Side chain by side chain: a minibinder for DOPA-dioxygenase

The target is DOPA-dioxygenase from Mucoromycotina.

Target sequence: MAKLADTPFPTSFPEPTFSYDVHIYFNEKDEKDVQSASELREEIIQKFGHLEDLRVYKLHTKPIGPHPTGMFECDLRQPATFATIVPWIQLYRRGHSVLVHPRHNDALKEHTTDAIWIGEKQPLLLDILKSV

Starting binder sequence: GSSYSSEEIEEYILAWIKHVREKIREIENDEYVEGNEEKYRRKKKNTPRDKESLEYYKRKKKKLIKLYNKYQRKKAQ

Backbone model:
């Protein structure tokens, strides 16, 4: 029986997934919630910004794409990045709802059947996902 | 009941296109965009993962432009 130490940690996600997207939602009409999301985003950058294959994007204080409220996005480009960051978000997200989904080029499936929700599920605008 | 107007959906699509273009620029030029500070700059460039991400975003951009044009035609009717 092979020991765990003899089995290398994966360097890629299962095909066809090449990365994971994380969306952290906030009520853009509530200044306290915007501040909370901004502080959470800065905390992620401070704690994990040294990690290769992490990208943290700006706060969107107006809905874009299928997202019904404000949100910001993290791109998790390696399994190690996923394994490090997702458990931390589960505990320290300050109550913000979080969508974690794979990228495999089927946008509807990514955001529905393949999605992981942490906290309250958000009502995504699914119609535009059917076309992309 | 509430619904999104054609103009609201169009605005969401344009914002998404802009965001996708920023991601493409980051990968192609190794330039930081708003929110990706210089201190978090990648040390490796043109990795296989970068190539996969670039192709993904380029396809996404094309699909979003087609979707945007669809809503433009609806406004003209």
């Amino acid at each position: 029986m092979a020991k765990l130490a003899d089995t290398p940690f994966p360097t890629s996600f299962p095909e066809p997934t090449f990365s994971y997207d994380v969306h952290i939602y906030f009520n853009e009409k509530d200044e306290k919630d915007v501040q909370s999301a901004s502080e959470l985003r800065e905390e992620i950058i401070q704690k994990f910004g040294h990690l290769e294959d992490l990208r943290v994007y700006k706060l969107h204080t107006k809905p874009i794409g299928p997202h019904p409220t404000g949100m910001f996005e993290c791109d998790l480009r390696q399994p190690a990045t996923f394994a490090t960051i997702v458990p931390w978000i589960q505990l320290y997200r300050r109550g913000h709802s979080v969508l974690v989904h794979p990228r495999h080029n089927d946008a509807l499936k990514e955001h529905t059947t393949d999605a992981i929700w942490i906290g309250e599920k958000q009502p995504l605008l699914l119609d535009i996902l059917k076309s992309v | 009941g509430s619904s999104y107007s054609s103009e609201e959906i169009e605005e969401y699509i344009l914002a998404w296109i802009k965001h996708v273009r920023e991601k493409i620029r980051e990968i192609e030029n190794d330039e930081y965009v708003e929110g990706n500070e210089e201190k978090y700059r990648r040390k490796k460039k043109n990795t296989p993962r970068d190539k996969e991400s670039l192709e993904y975003y380029k396809r996404k951009k094309k699909k979003l432009i087609k979707l945007y044009n669809k809503y433009q035609r609806k406004k003209a009717q």

Nothing here is measured in a lab; all structures and effects on binding are computed.

Q: What do E26D, in the binder's first helix, and N36K, in the loop between its helices, do together?

A: Predicted binding is about the same, so the starting sequence remains the template, the best design so far. E26 and N36 only graze the target, leaving little to lose. The shorter D26 brushes target R55, and K36 finds no steady partner.

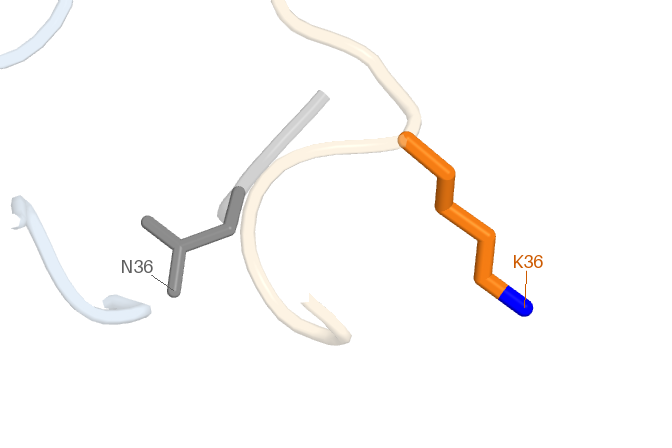
N36K, with the old binder overlaid on the new pose and no target residue close enough to draw; close-ups show old side chains in gray, new ones in orange and target residues in blue. Each close-up shows one of several predicted models, with close polar atoms joined by dashes; a bond that most other predictions lack is treated as absent in the text.

Q: How does R59A, in the second helix, fare?

A: It ranks level with the template and is dropped. Alanine gives up a hydrogen bond to target N105, which apparently contributes little.

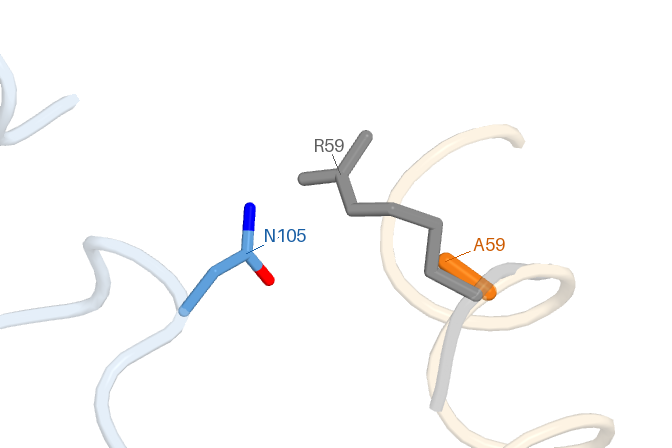
R59A beside target N105.

Q: What about Y40V in the loop with R49L in the second helix?

A: The calculation has no real preference, and the template stays. Valine loses tyrosine's contacts with target I45 and G49. Leucine cannot keep arginine's hydrogen bond to the backbone of target R77, but lies against that residue and target F18. The binder also shifts, so gains may offset losses.

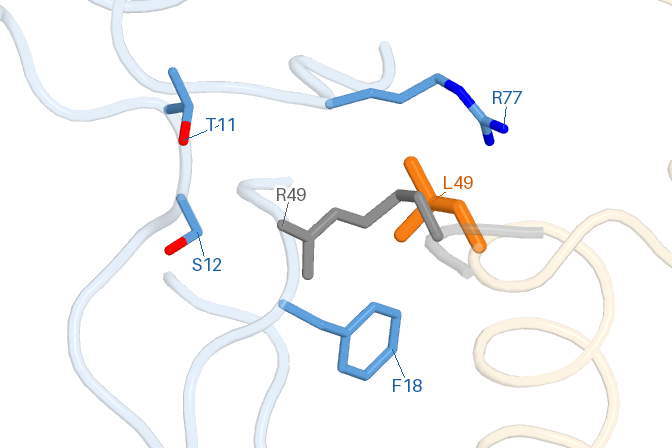
R49L with target T11, S12, F18 and R77.

Q: What happens with K44R in the loop and K60L in the second helix?

A: Predicted binding is stronger, and both replacements enter the template. The lysines hardly reach the target. R44 hydrogen-bonds to the backbone of target L51 and L54, though near the like charge of target R55, while L60 makes a hydrophobic contact with target V132. Either could help, and this design cannot separate them.

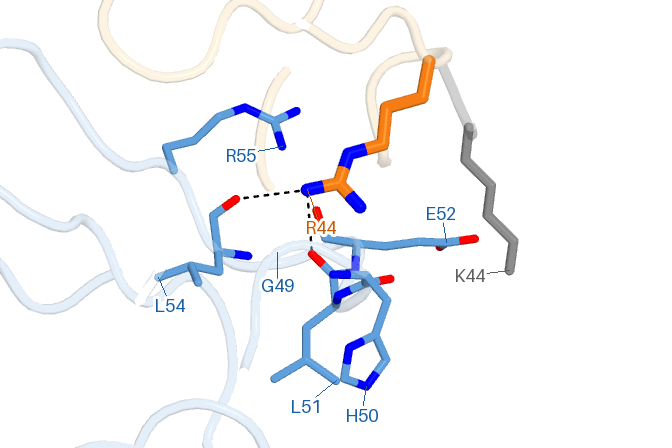
K44R with target L51, E52, L54 and R55, the old binder overlaid on the new pose.

Q: Does the loop replacement K39N matter?

A: The ranking hardly moves, so K39 stays. Neither side chain holds a lasting contact with the target.

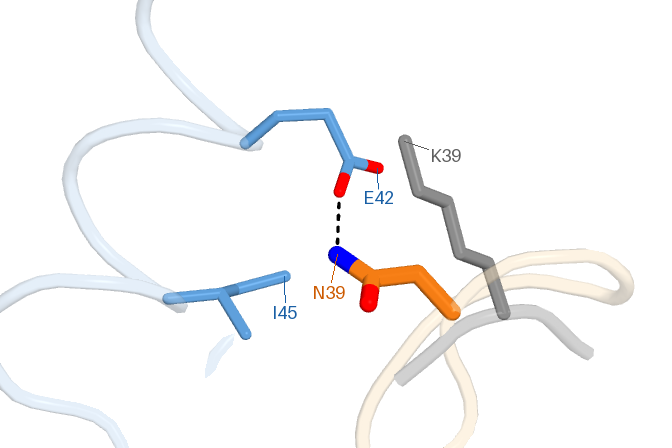
K39N near target E42 and I45.

Q: And Y40H, next door?

A: Predicted binding is essentially unchanged, and Y40 is retained. Tyrosine rests against target E42 and I45, whereas the smaller histidine has no steady contact. That packing seems dispensable.

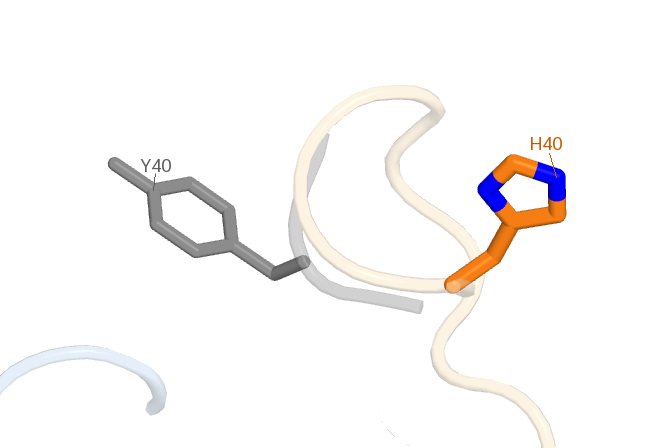
Y40H, with the old binder overlaid on the new pose.

Q: What comes of pairing Y32N and E34A in the loop?

A: The design ties with the template, and neither replacement is kept. N32 loses tyrosine's hydrogen bond to the backbone of target L54 and most of its contact with target R55. Position 34 only skims the surface either way. A new salt bridge from binder E26 to target R77 may compensate.

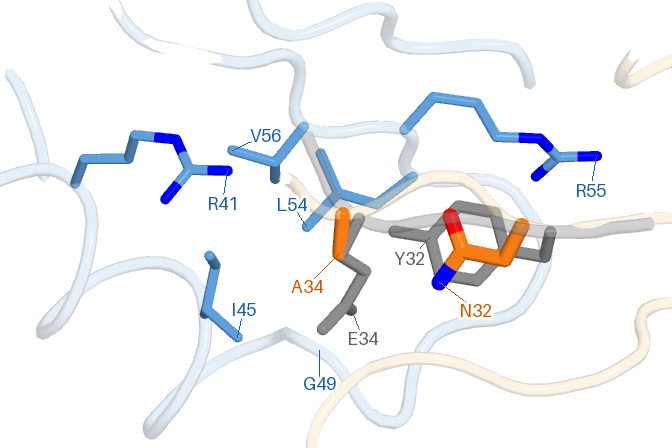
Y32N and E34A with target R41, I45, G49, L54, R55 and V56.

Q: How does Y12M, in the first helix, compare?

A: It is favored by the calculation and carried forward. Methionine keeps the contacts with target P63 and L125 and the backbone hydrogen bond to target G65, but now packs against target I64 in place of G65. A flexible hydrophobic chain may fit this target loop better than a rigid ring. Binder Y4 also gains a hydrogen bond to the backbone of target P68.

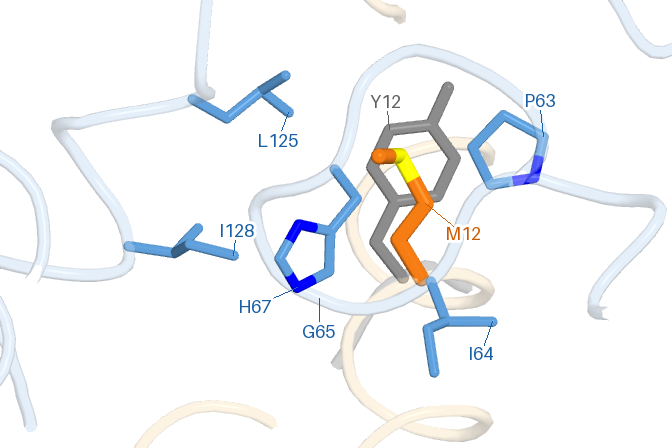
Y12M among target P63, I64, G65 and L125.

Q: What if the first helix takes both M12R and K23R?

A: The design ranks about equal, leaving the template as it is. R12 preserves methionine's packing, plausibly through its long aliphatic stem, and adds hydrogen bonds to the target backbone from G65 to H67. R23 keeps the salt bridge to target E73 but loses the one to D75, and binder H19 loses its hydrogen bond to E73. These changes may cancel.

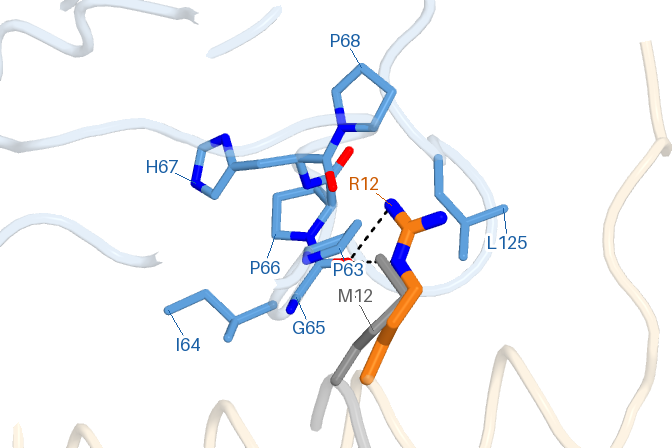
M12R with target P63 through P68 and L125.

Q: What does L60V do in the second helix?

A: Predicted binding is weaker, so leucine stays. Both residues touch target V132, and the contacts do not explain the drop. Valine's shorter reach or poorer helix-forming tendency might.

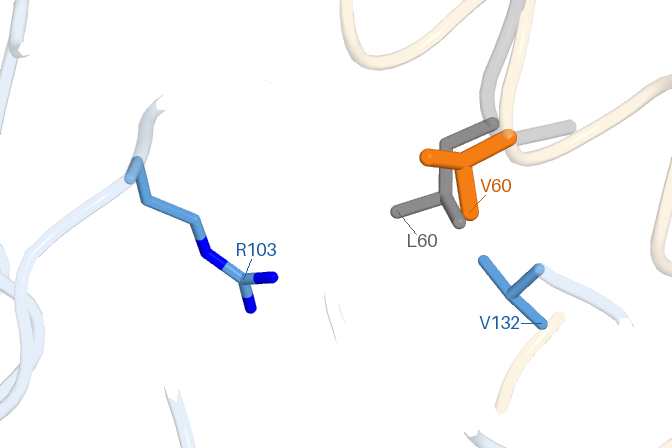
L60V with target R103 and V132.

Q: Where does the loop replacement R44L land?

A: It lands alongside the template and is not adopted. Leucine trades arginine's hydrogen bonds to the target backbone for packing against target R55, and removes the like-charge pairing there. Arginine thus looks replaceable, hinting that K60L mattered more in their joint gain.

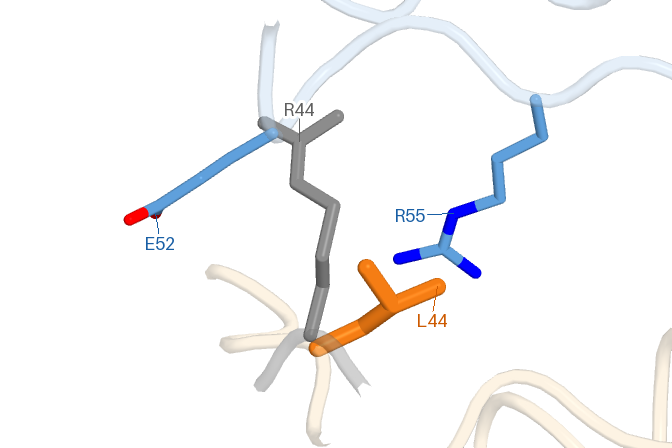
R44L with target E52 and R55, the old binder overlaid on the new pose.

Q: How about M12P in the first helix?

A: The calculation disfavors it, and M12 remains. Proline still meets target P63 and I64 and keeps the backbone bond to G65, but no longer reaches target L125. Binder Y4 also loses its bond to target P68. Lost reach and strain in the helix are both plausible causes.

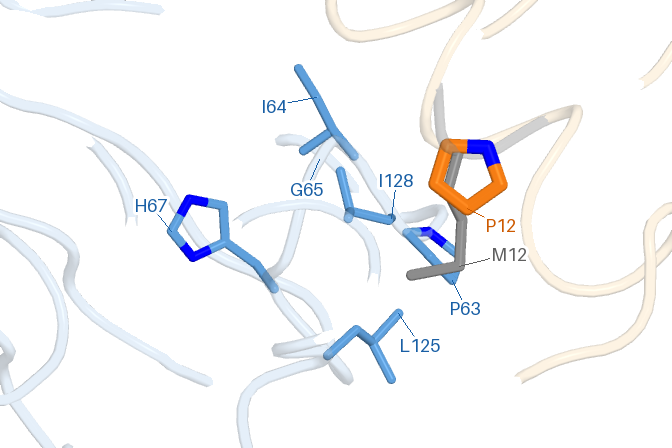
M12P among target P63, I64, G65 and L125.

Q: What is the effect of D50I in the second helix?

A: Predicted binding holds steady, and the template keeps D50. Isoleucine forfeits the salt bridges to target R55 and R77, but binder E26 picks up both arginines. One acidic residue may be standing in for another.

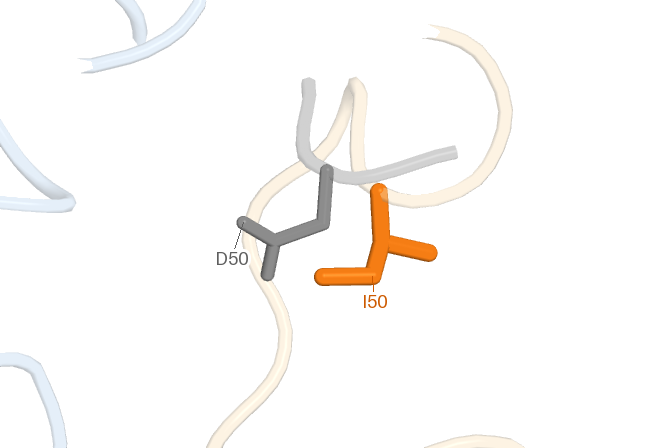
D50I, with the old binder overlaid on the new pose.

Q: What follows from V33A in the loop?

A: This design ranks better and becomes the template. Neither residue has a steady target contact, so the effect is probably indirect. Nearby, binder N36 now rests on target Y57 and hydrogen-bonds to the backbone of target K58. A smaller side chain may let the loop settle against the target.

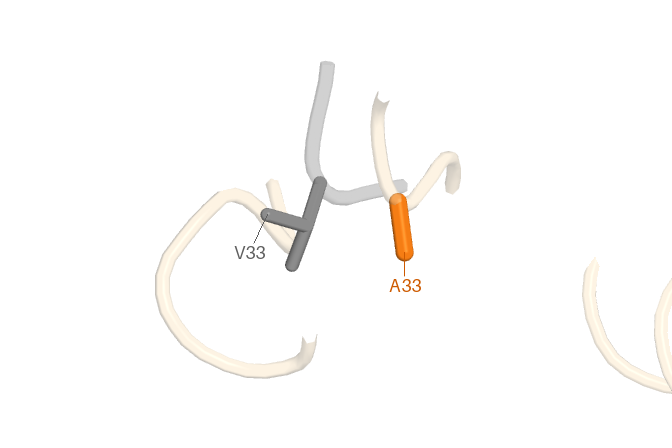
V33A, with no target residue close enough to draw.

Q: And the neighboring replacement E34S?

A: It ranks worse and is discarded. In this template E34 lies against target I45, while the shorter serine only brushes the surface. Binder Y32 also loses its contacts with target R55 and V56. E34A was tolerated alongside Y32N when E34 made little contact, so glutamate may matter only once the loop sits this way.

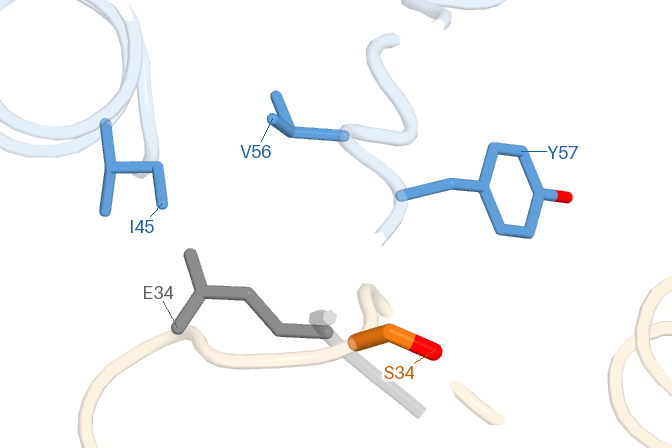
E34S with target I45, V56 and Y57.

Q: What does R49L do by itself on this template?

A: Predicted binding is far weaker, and R49 stays. Here the arginine forms a salt bridge with target E15, hydrogen-bonds to the backbone of T17 and leans on F18. Leucine keeps only the F18 contact, and binder H19, Y32 and E34 lose contacts too. The same replacement was neutral with Y40V, perhaps because R49 then had different partners and the binder could shift to compensate.

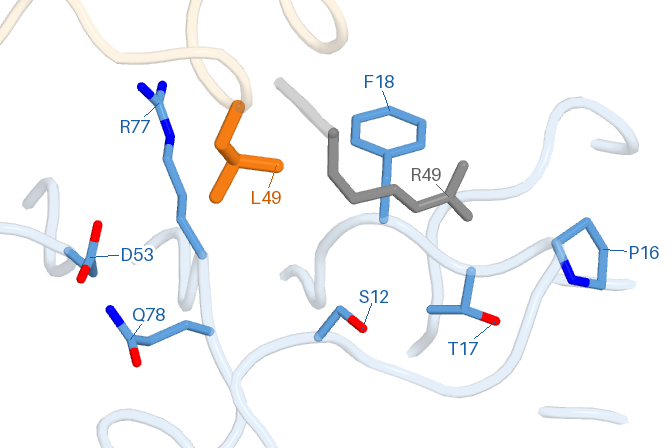
R49L with target P16, T17, F18 and R77.

The best design overall carries Y12M, V33A, K44R and K60L. It ranks far better than the start, and its interface is predicted with confidence.

Final binder sequence: GSSYSSEEIEEMILAWIKHVREKIREIENDEYAEGNEEKYRRKRKNTPRDKESLEYYKRLKKKLIKLYNKYQRKKAQ

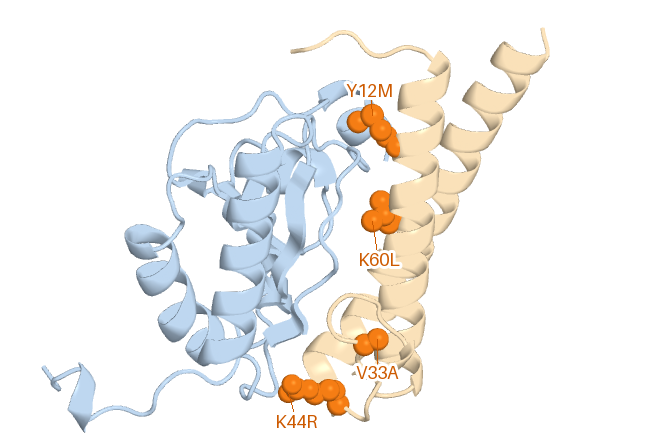
The final complex, with the target in pale blue, the binder in pale orange and side chains that differ from the start as orange spheres.

The predictions favor a binder that covers the target's hydrophobic patches with side chains long enough to reach them. At binder position 12, flexible methionine spans target P63, I64 and L125 and outranks both tyrosine and proline. At position 60, leucine is preferred to valine against target V132. Binder W16 and L64 also contact V132, and binder Y56 covers target F18 and R103, though these positions are untested.

Among polar contacts, the clearest preference is for arginine at binder position 49, where it can pair with target E15. Binder K23 faces the acidic target D21, E73 and D75, with binder H19 also bonding to E73. Target R55 and R77 accept an acidic partner from either binder position 26 or 50.

In the binder's loop, the calculation favors small alanine at 33 and, with that in place, glutamate over serine at 34. Positions 39, 40 and 44, like 59 in the second helix, tolerate the replacements tried. The choices to avoid are proline at 12, valine at 60 and, in the final arrangement, serine at 34 and above all leucine at 49.